Student: The target is a dinitrogenase iron-molybdenum cofactor biosynthesis domain-containing protein from Clostridia.

Target sequence: MKIAVATDGKTLTSRVAGEFTQCTHLLIVDMETMAFEAFEHDRVRDEEGLALAQLVVRHDCEALITGRIEGEPFELLAAEQITRYYGAGYTAAEALDLMEKLQLEIICDYEGSPDHLHGLSCEGACEGVEH

Starting nanobody, numbered sequentially along the chain: EVQLVESGGGLVQAGGSLRLSCAASGRTFDDYYLGWFRQAPGKERTFVARINWNSGSTYYADSVKGRFTISRDNAKNTVYLQMNSLKPEDTAIYYCAALDLSGDSGVYFYWGQGTQVTVSS

The two are predicted to dock like this:
Amino acid sequence: MKIAVATDGKTLTSRVAGEFTQCTHLLIVDMETMAFEAFEHDRVRDEEGLALAQLVVRHDCEALITGRIEGEPFELLAAEQITRYYGAGYTAAEALDLMEKLQLEIICDYEGSPDHLHGLSCEGACEGVEH
Amino acid sequence: EVQLVESGGGLVQAGGSLRLSCAASGRTFDDYYLGWFRQAPGKERTFVARINWNSGSTYYADSVKGRFTISRDNAKNTVYLQMNSLKPEDTAIYYCAALDLSGDSGVYFYWGQGTQVTVSS
Repeated sequence: MKIAVATDGKTLTSRVAGEFTQCTHLLIVDMETMAFEAFEHDRVRDEEGLALAQLVVRHDCEALITGRIEGEPFELLAAEQITRYYGAGYTAAEALDLMEKLQLEIICDYEGSPDHLHGLSCEGACEGVEH
Repeated sequence: EVQLVESGGGLVQAGGSLRLSCAASGRTFDDYYLGWFRQAPGKERTFVARINWNSGSTYYADSVKGRFTISRDNAKNTVYLQMNSLKPEDTAIYYCAALDLSGDSGVYFYWGQGTQVTVSS
């Protein structure tokens, strides 16, 4: 099982990035061994984060842990059924542990989405969204 | 430097129980996972269980869920693997391992020399 983490550094003690498009690295983590690959994010060439989201898809990740994510990256990951977890405020390792315990919030939508009912169209994919 | 020393291996009948210990030394383990891997004859080493030393959070391979329990004793710098309902398939060399969460890209694991577990039918 592979999980992607958008981070502000290249190690498992790095912080989860507060904004997906502003992360410096993407970690692709094997949850059994905790082996990982770190990919640098070219924020100048990938201002919208779409290339980074495509990297997540290409690695067959089951989920992404990040801070705020919007626009095309969000839409691509949602369409590929890659769950987005909100992990800002934690290190990558902490966020991965919390995700395994089902203690991270799922990112079901974002402000300004063309379909602000996006989470509802996932038919309960966004557990814990109550308001 | 990190040193890991396993103990508690041996021969046990199917359905029996065994407790492995891993004495860890050489530093504080605040930013580490500690865990267990196993290698059956002629097969690749596979993950068994891990524990976050700081938080105590655990993770298990599907093949051992409900039968094995990983735990730690911070005062003794020791990690345990309680193995219940043992099966012949559990026969392997069991390795204690430590992962430095602050390591650079790629994963650094420190490994013990292993302890043999043999489950007879």

Tutor: All structures and effects here come from computation, with no experimental measurement.

Student: The first trial is R50L/G106L. In the binder's CDR2, R50 hydrogen-bonds to the backbone of target M31 and E32 and lies against M34, while G106 in CDR3 grazes target F36. What happens?

Tutor: Predicted binding is much weaker, with no reliable pose. Leucine cannot make arginine's hydrogen bonds, though either swap could be responsible.

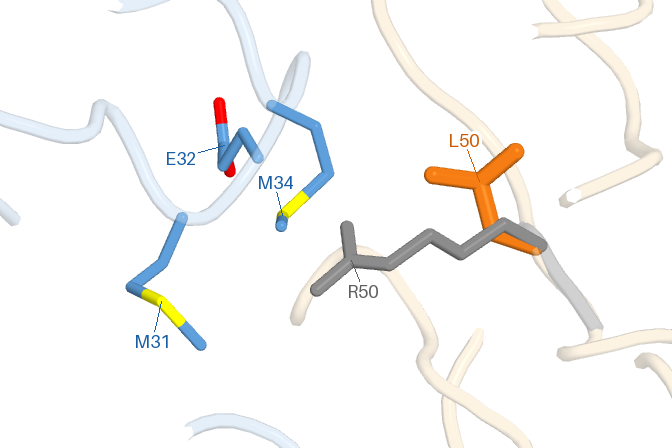
R50L overlaid on the earlier pose near target M31, E32 and M34, with the old side chain gray, the new one orange and target residues blue. Throughout, dashed lines are the polar contacts of just the one model drawn; the text counts only contacts that most of the models share.

Student: What about R50H alone, a polar replacement at those backbone contacts?

Tutor: It is predicted to be very damaging, and the placement becomes uncertain. Histidine is probably too short to reach the target's backbone.

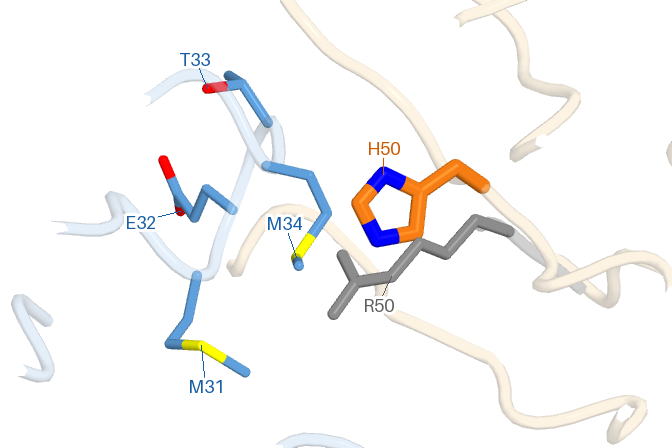
R50H with target M31, E32, T33 and M34.

Student: Next is Y59W/L101T. Y59 in CDR2 rests against target M31, E32 and E100. L101 in CDR3 pairs its backbone with target L12 and T13 and touches L12 and A93.

Tutor: The pair is predicted to destabilize the complex greatly, leaving no dependable pose. Tryptophan may crowd its site, or threonine may offer too little nonpolar surface.

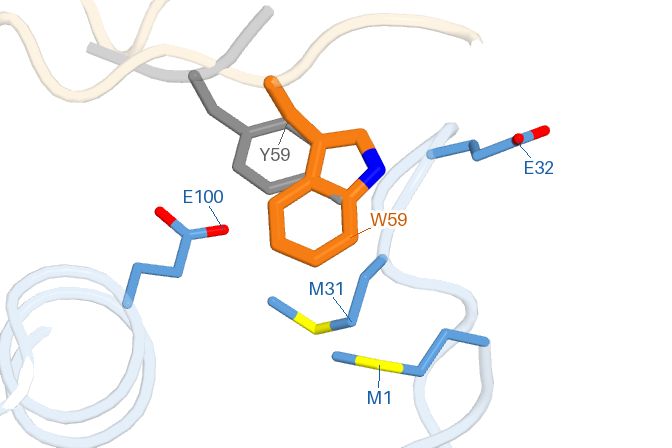
Y59W with target M1, M31, E32 and E100.

Student: Does R50Y, with its longer reach, suit the target backbone at M31 and E32?

Tutor: It is expected to reduce affinity sharply, and no convincing pose emerges. A rigid ring with a hydroxyl apparently cannot replace arginine's flexible, positively charged hydrogen-bond donor.

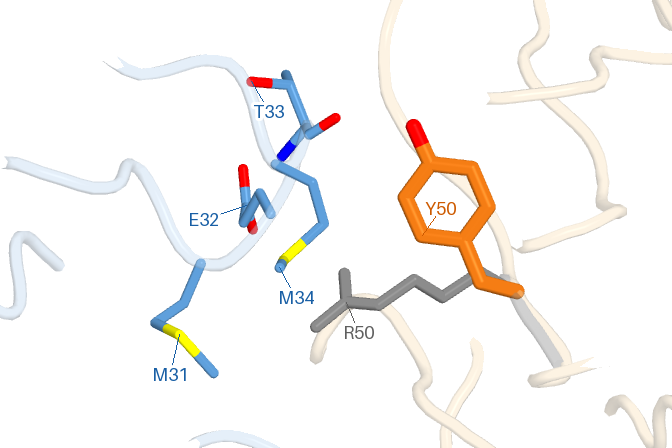
R50Y overlaid on the earlier pose near target M31, E32, T33 and M34.

Student: And R50A/L99W? Like R50, L99 in CDR3 contacts target M34.

Tutor: This variant is predicted to bind far more weakly, without a settled pose. Losing arginine could suffice, so we learn little about tryptophan.

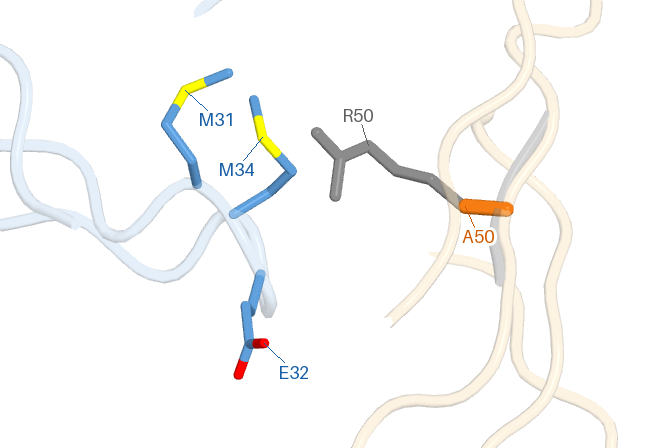
R50A overlaid on the earlier pose near target M31, E32 and M34.

Student: Now S57N/Y59D. S57 in CDR2 touches target D97 and hydrogen-bonds to K101, and Y59 covers target M31, E32 and E100.

Tutor: Predicted binding is much weaker, and the model cannot place the binder reliably. Aspartate near the target's glutamates may be repelled, but asparagine could also contribute.

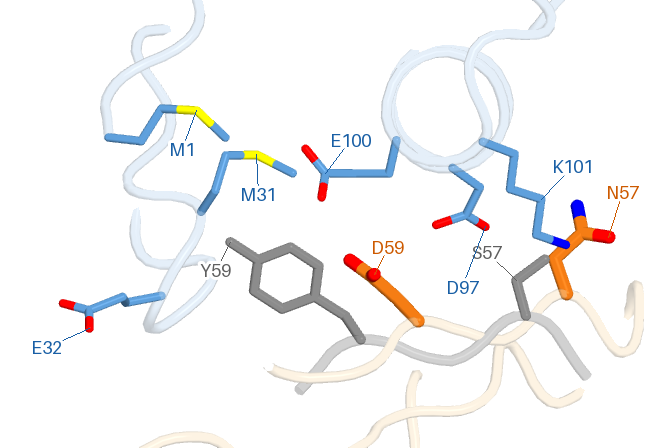
S57N/Y59D with target M1, M31, E32, D97, E100 and K101.

Student: Y33 in CDR1 lies against target M34 and D97 and hydrogen-bonds to D97. How does Y33G fare?

Tutor: It is predicted to be severely damaging, with no trustworthy pose. Glycine removes the whole side chain, probably leaving a gap and loosening the loop.

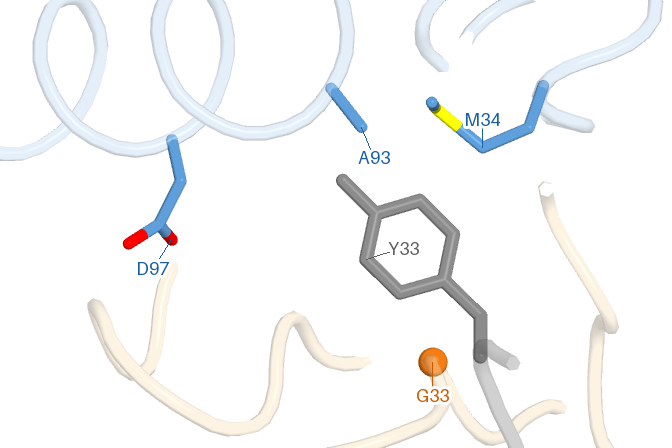
Y33G with target M34, A93 and D97.

Student: What about S102V, where the CDR3 serine just brushes target T11 and T13?

Tutor: It is expected to reduce affinity. Valine makes the same faint contacts, while the binder's R50 loses its hydrogen bond to the backbone of target E32. The local contacts do not explain why.

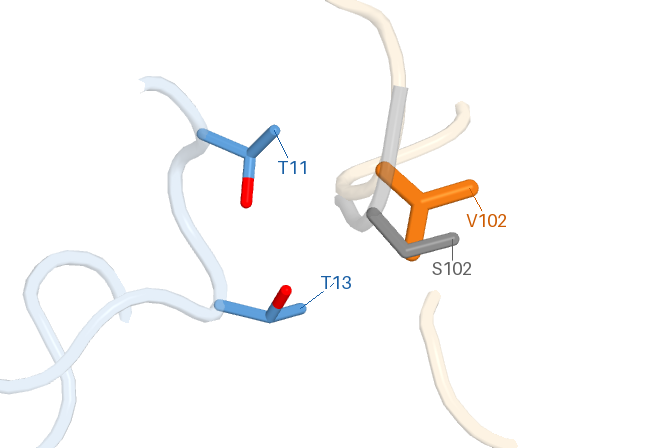
S102V with target T11 and T13.

Student: Next is Y59F/D104E. Y59 meets target M31, E32 and E100, and D104 in CDR3 hardly reaches target K10 and F36.

Tutor: This is predicted to bind far more tightly and becomes the current lead. E104 forms a salt bridge with target K10, plausibly thanks to its extra length, and F59 keeps E32 and E100. The binder's F47 and R50 gain contact with target T33, and G106 pairs its backbone with target F36, although Y33 and S57 lose packing against target D97. This trial alone cannot divide the credit.

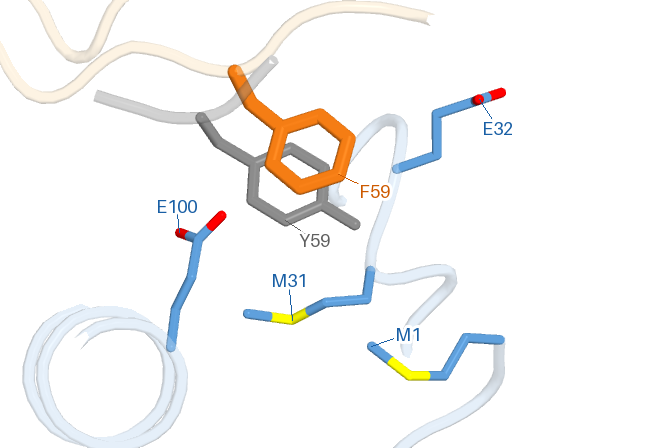
Y59F with target M1, M31, E32 and E100.

Student: On that lead, what does S105D do? This CDR3 serine skims target F36.

Tutor: Predicted binding is weaker. D105 gains a backbone hydrogen bond with target F36, and packing against D97 returns, but the binder's F37, F47 and R50 all lose target T33. That loss probably outweighs the gains.

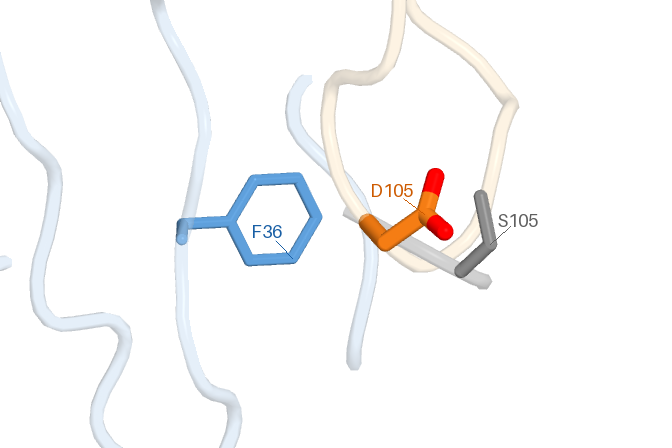
S105D with target F36.

Student: And L99I, changing the leucine that touches target M34?

Tutor: It is predicted to destabilize the complex substantially. I99 has no steady target contact, and the same packing around target T33 disappears, despite gains at D97 and K101. Branching close to the backbone seems to fit poorly here.

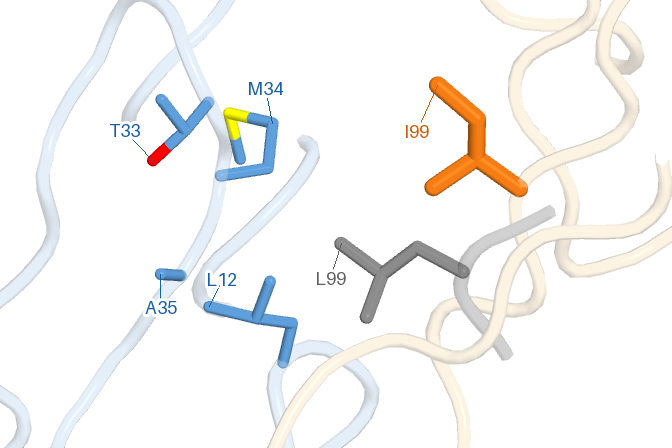
L99I with target L12, T33, M34 and A35.

Student: Then S57P/Y108K. S57 now hydrogen-bonds to target D97, while Y108 in CDR3 leans on target T33 and hydrogen-bonds to its backbone.

Tutor: Together they are predicted to be highly damaging, and no credible pose remains. Proline cannot donate a hydrogen bond and lysine lacks the ring, so either might be the cause.

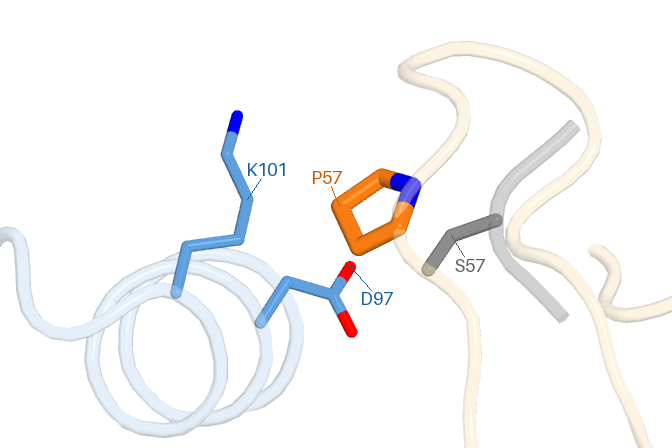
S57P with target D97 and K101.

Student: What about L101M? The leucine touches target L12 and A93, with backbone bonds to L12 and T13.

Tutor: It is predicted to be advantageous and joins Y59F/D104E in the current lead. M101 keeps the backbone bonds and the L12 contact, though not A93. The binder's S102 settles against target T13, and S57 hydrogen-bonds to target K101. Flexible methionine may let the loop seat better.

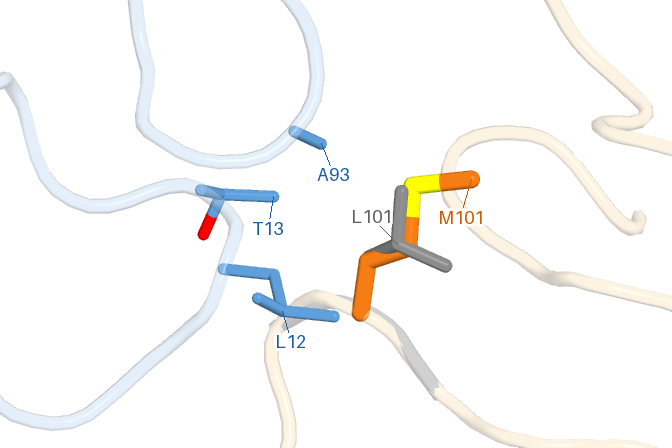
L101M with target L12, T13 and A93.

Student: Next comes Y33N/S102H. Y33 rests on target M34, and S102 on target T13.

Tutor: The pair is expected to reduce affinity greatly. H102 adds a hydrogen bond to target T13, but N33 scarcely reaches M34, and S57 loses its bond to target K101. Losing the ring is a plausible cause, as with Y33G, though histidine may share the blame.

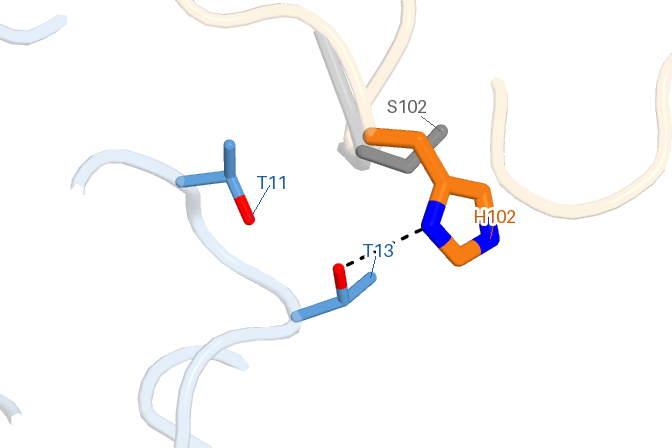
S102H with target T11 and T13.

Student: How about M101I, where methionine touches target L12 and pairs its backbone with L12 and T13?

Tutor: It is predicted to bind more weakly. I101 keeps those contacts and adds packing against T13, but the binder's D31 loses target T13 and S57 loses its bond to target K101. The stiffer side chain may displace its neighbors.

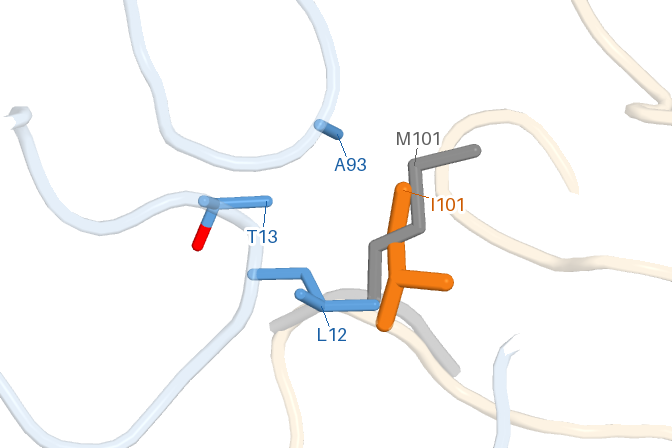
M101I with target L12, T13 and A93.

Student: What if F59Y restores the hydroxyl to the ring beside target E32 and E100?

Tutor: It is predicted to be tolerated, with essentially no change, so the lead keeps F59. Tyrosine touches the same residues, although the binder's R50 loses a salt bridge with target E100. This suggests D104E supplied most of the earlier joint gain.

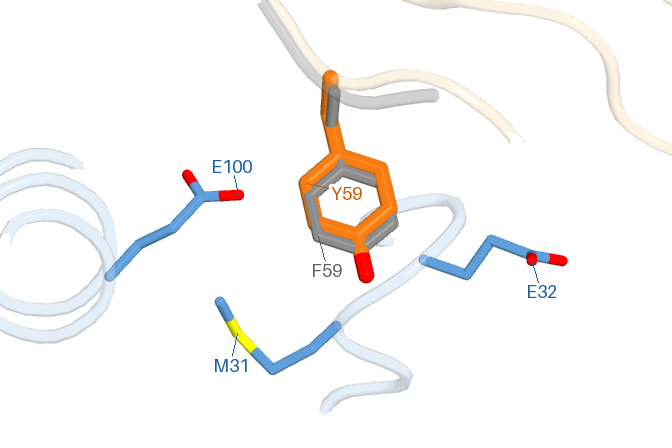
F59Y with target M31, E32 and E100.

Student: And Y108F, at the tyrosine that contacts target T33 and hydrogen-bonds to its backbone?

Tutor: Predicted binding is far weaker. F108 still touches T33, but the hydrogen bond is gone. The binder's F47 and R50 lose T33 too, and R50 loses its salt bridge with target E100. Gains at target D97 and M31 do not compensate, so the hydroxyl appears to anchor this region.

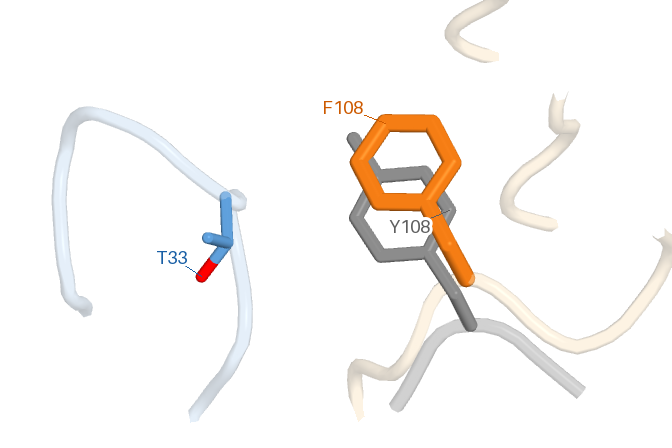
Y108F with target T33.

Student: What does F59R do in place of the ring against target E32 and E100?

Tutor: Predicted binding is about the same, and the lead stands. R59 forms a salt bridge with target E100 and touches M31 and E32, while R50 loses target T33 and S57 loses its bond to target K101. These changes may cancel out.

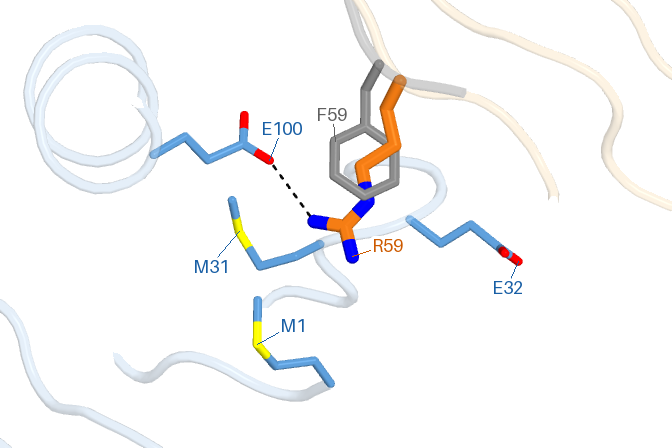
F59R with target M1, M31, E32 and E100.

Student: Which design is best overall?

Tutor: The one carrying Y59F/L101M/D104E, which has a confidently modelled interface and is predicted to bind far more tightly than the start.

Its sequence is: EVQLVESGGGLVQAGGSLRLSCAASGRTFDDYYLGWFRQAPGKERTFVARINWNSGSTFYADSVKGRFTISRDNAKNTVYLQMNSLKPEDTAIYYCAALDMSGESGVYFYWGQGTQVTVSS

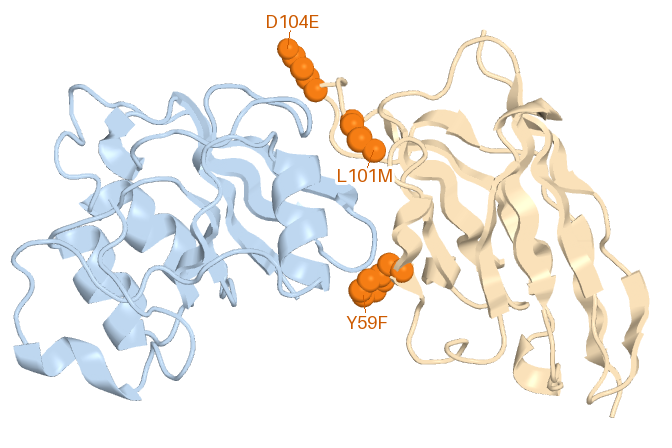
The final complex, with the target pale blue, the binder pale orange and side chains that differ from the start as orange spheres.

Student: So what does this target want from a binder?

Tutor: The predictions favor a firm hold on target M31 through F36. On the binder, that means R50 and the Y108 hydroxyl for hydrogen bonds to the target's backbone, Y33 against M34, leucine at 99, and framework F37 and F47 against T33.

Around that core, they favor methionine at binder position 101 beside target L12, glutamate at 104 near target K10, and serine at 102. S57 supplies hydrogen bonds to target D97 and K101, and position 59 accepts phenylalanine, tyrosine or arginine.

They argue against replacing R50, shrinking Y33, removing the Y108 hydroxyl, or placing isoleucine at 99 or 101, valine at 102 or aspartate at 105. A new hydrogen bond or salt bridge is not expected to enhance affinity when it costs the packing around target T33.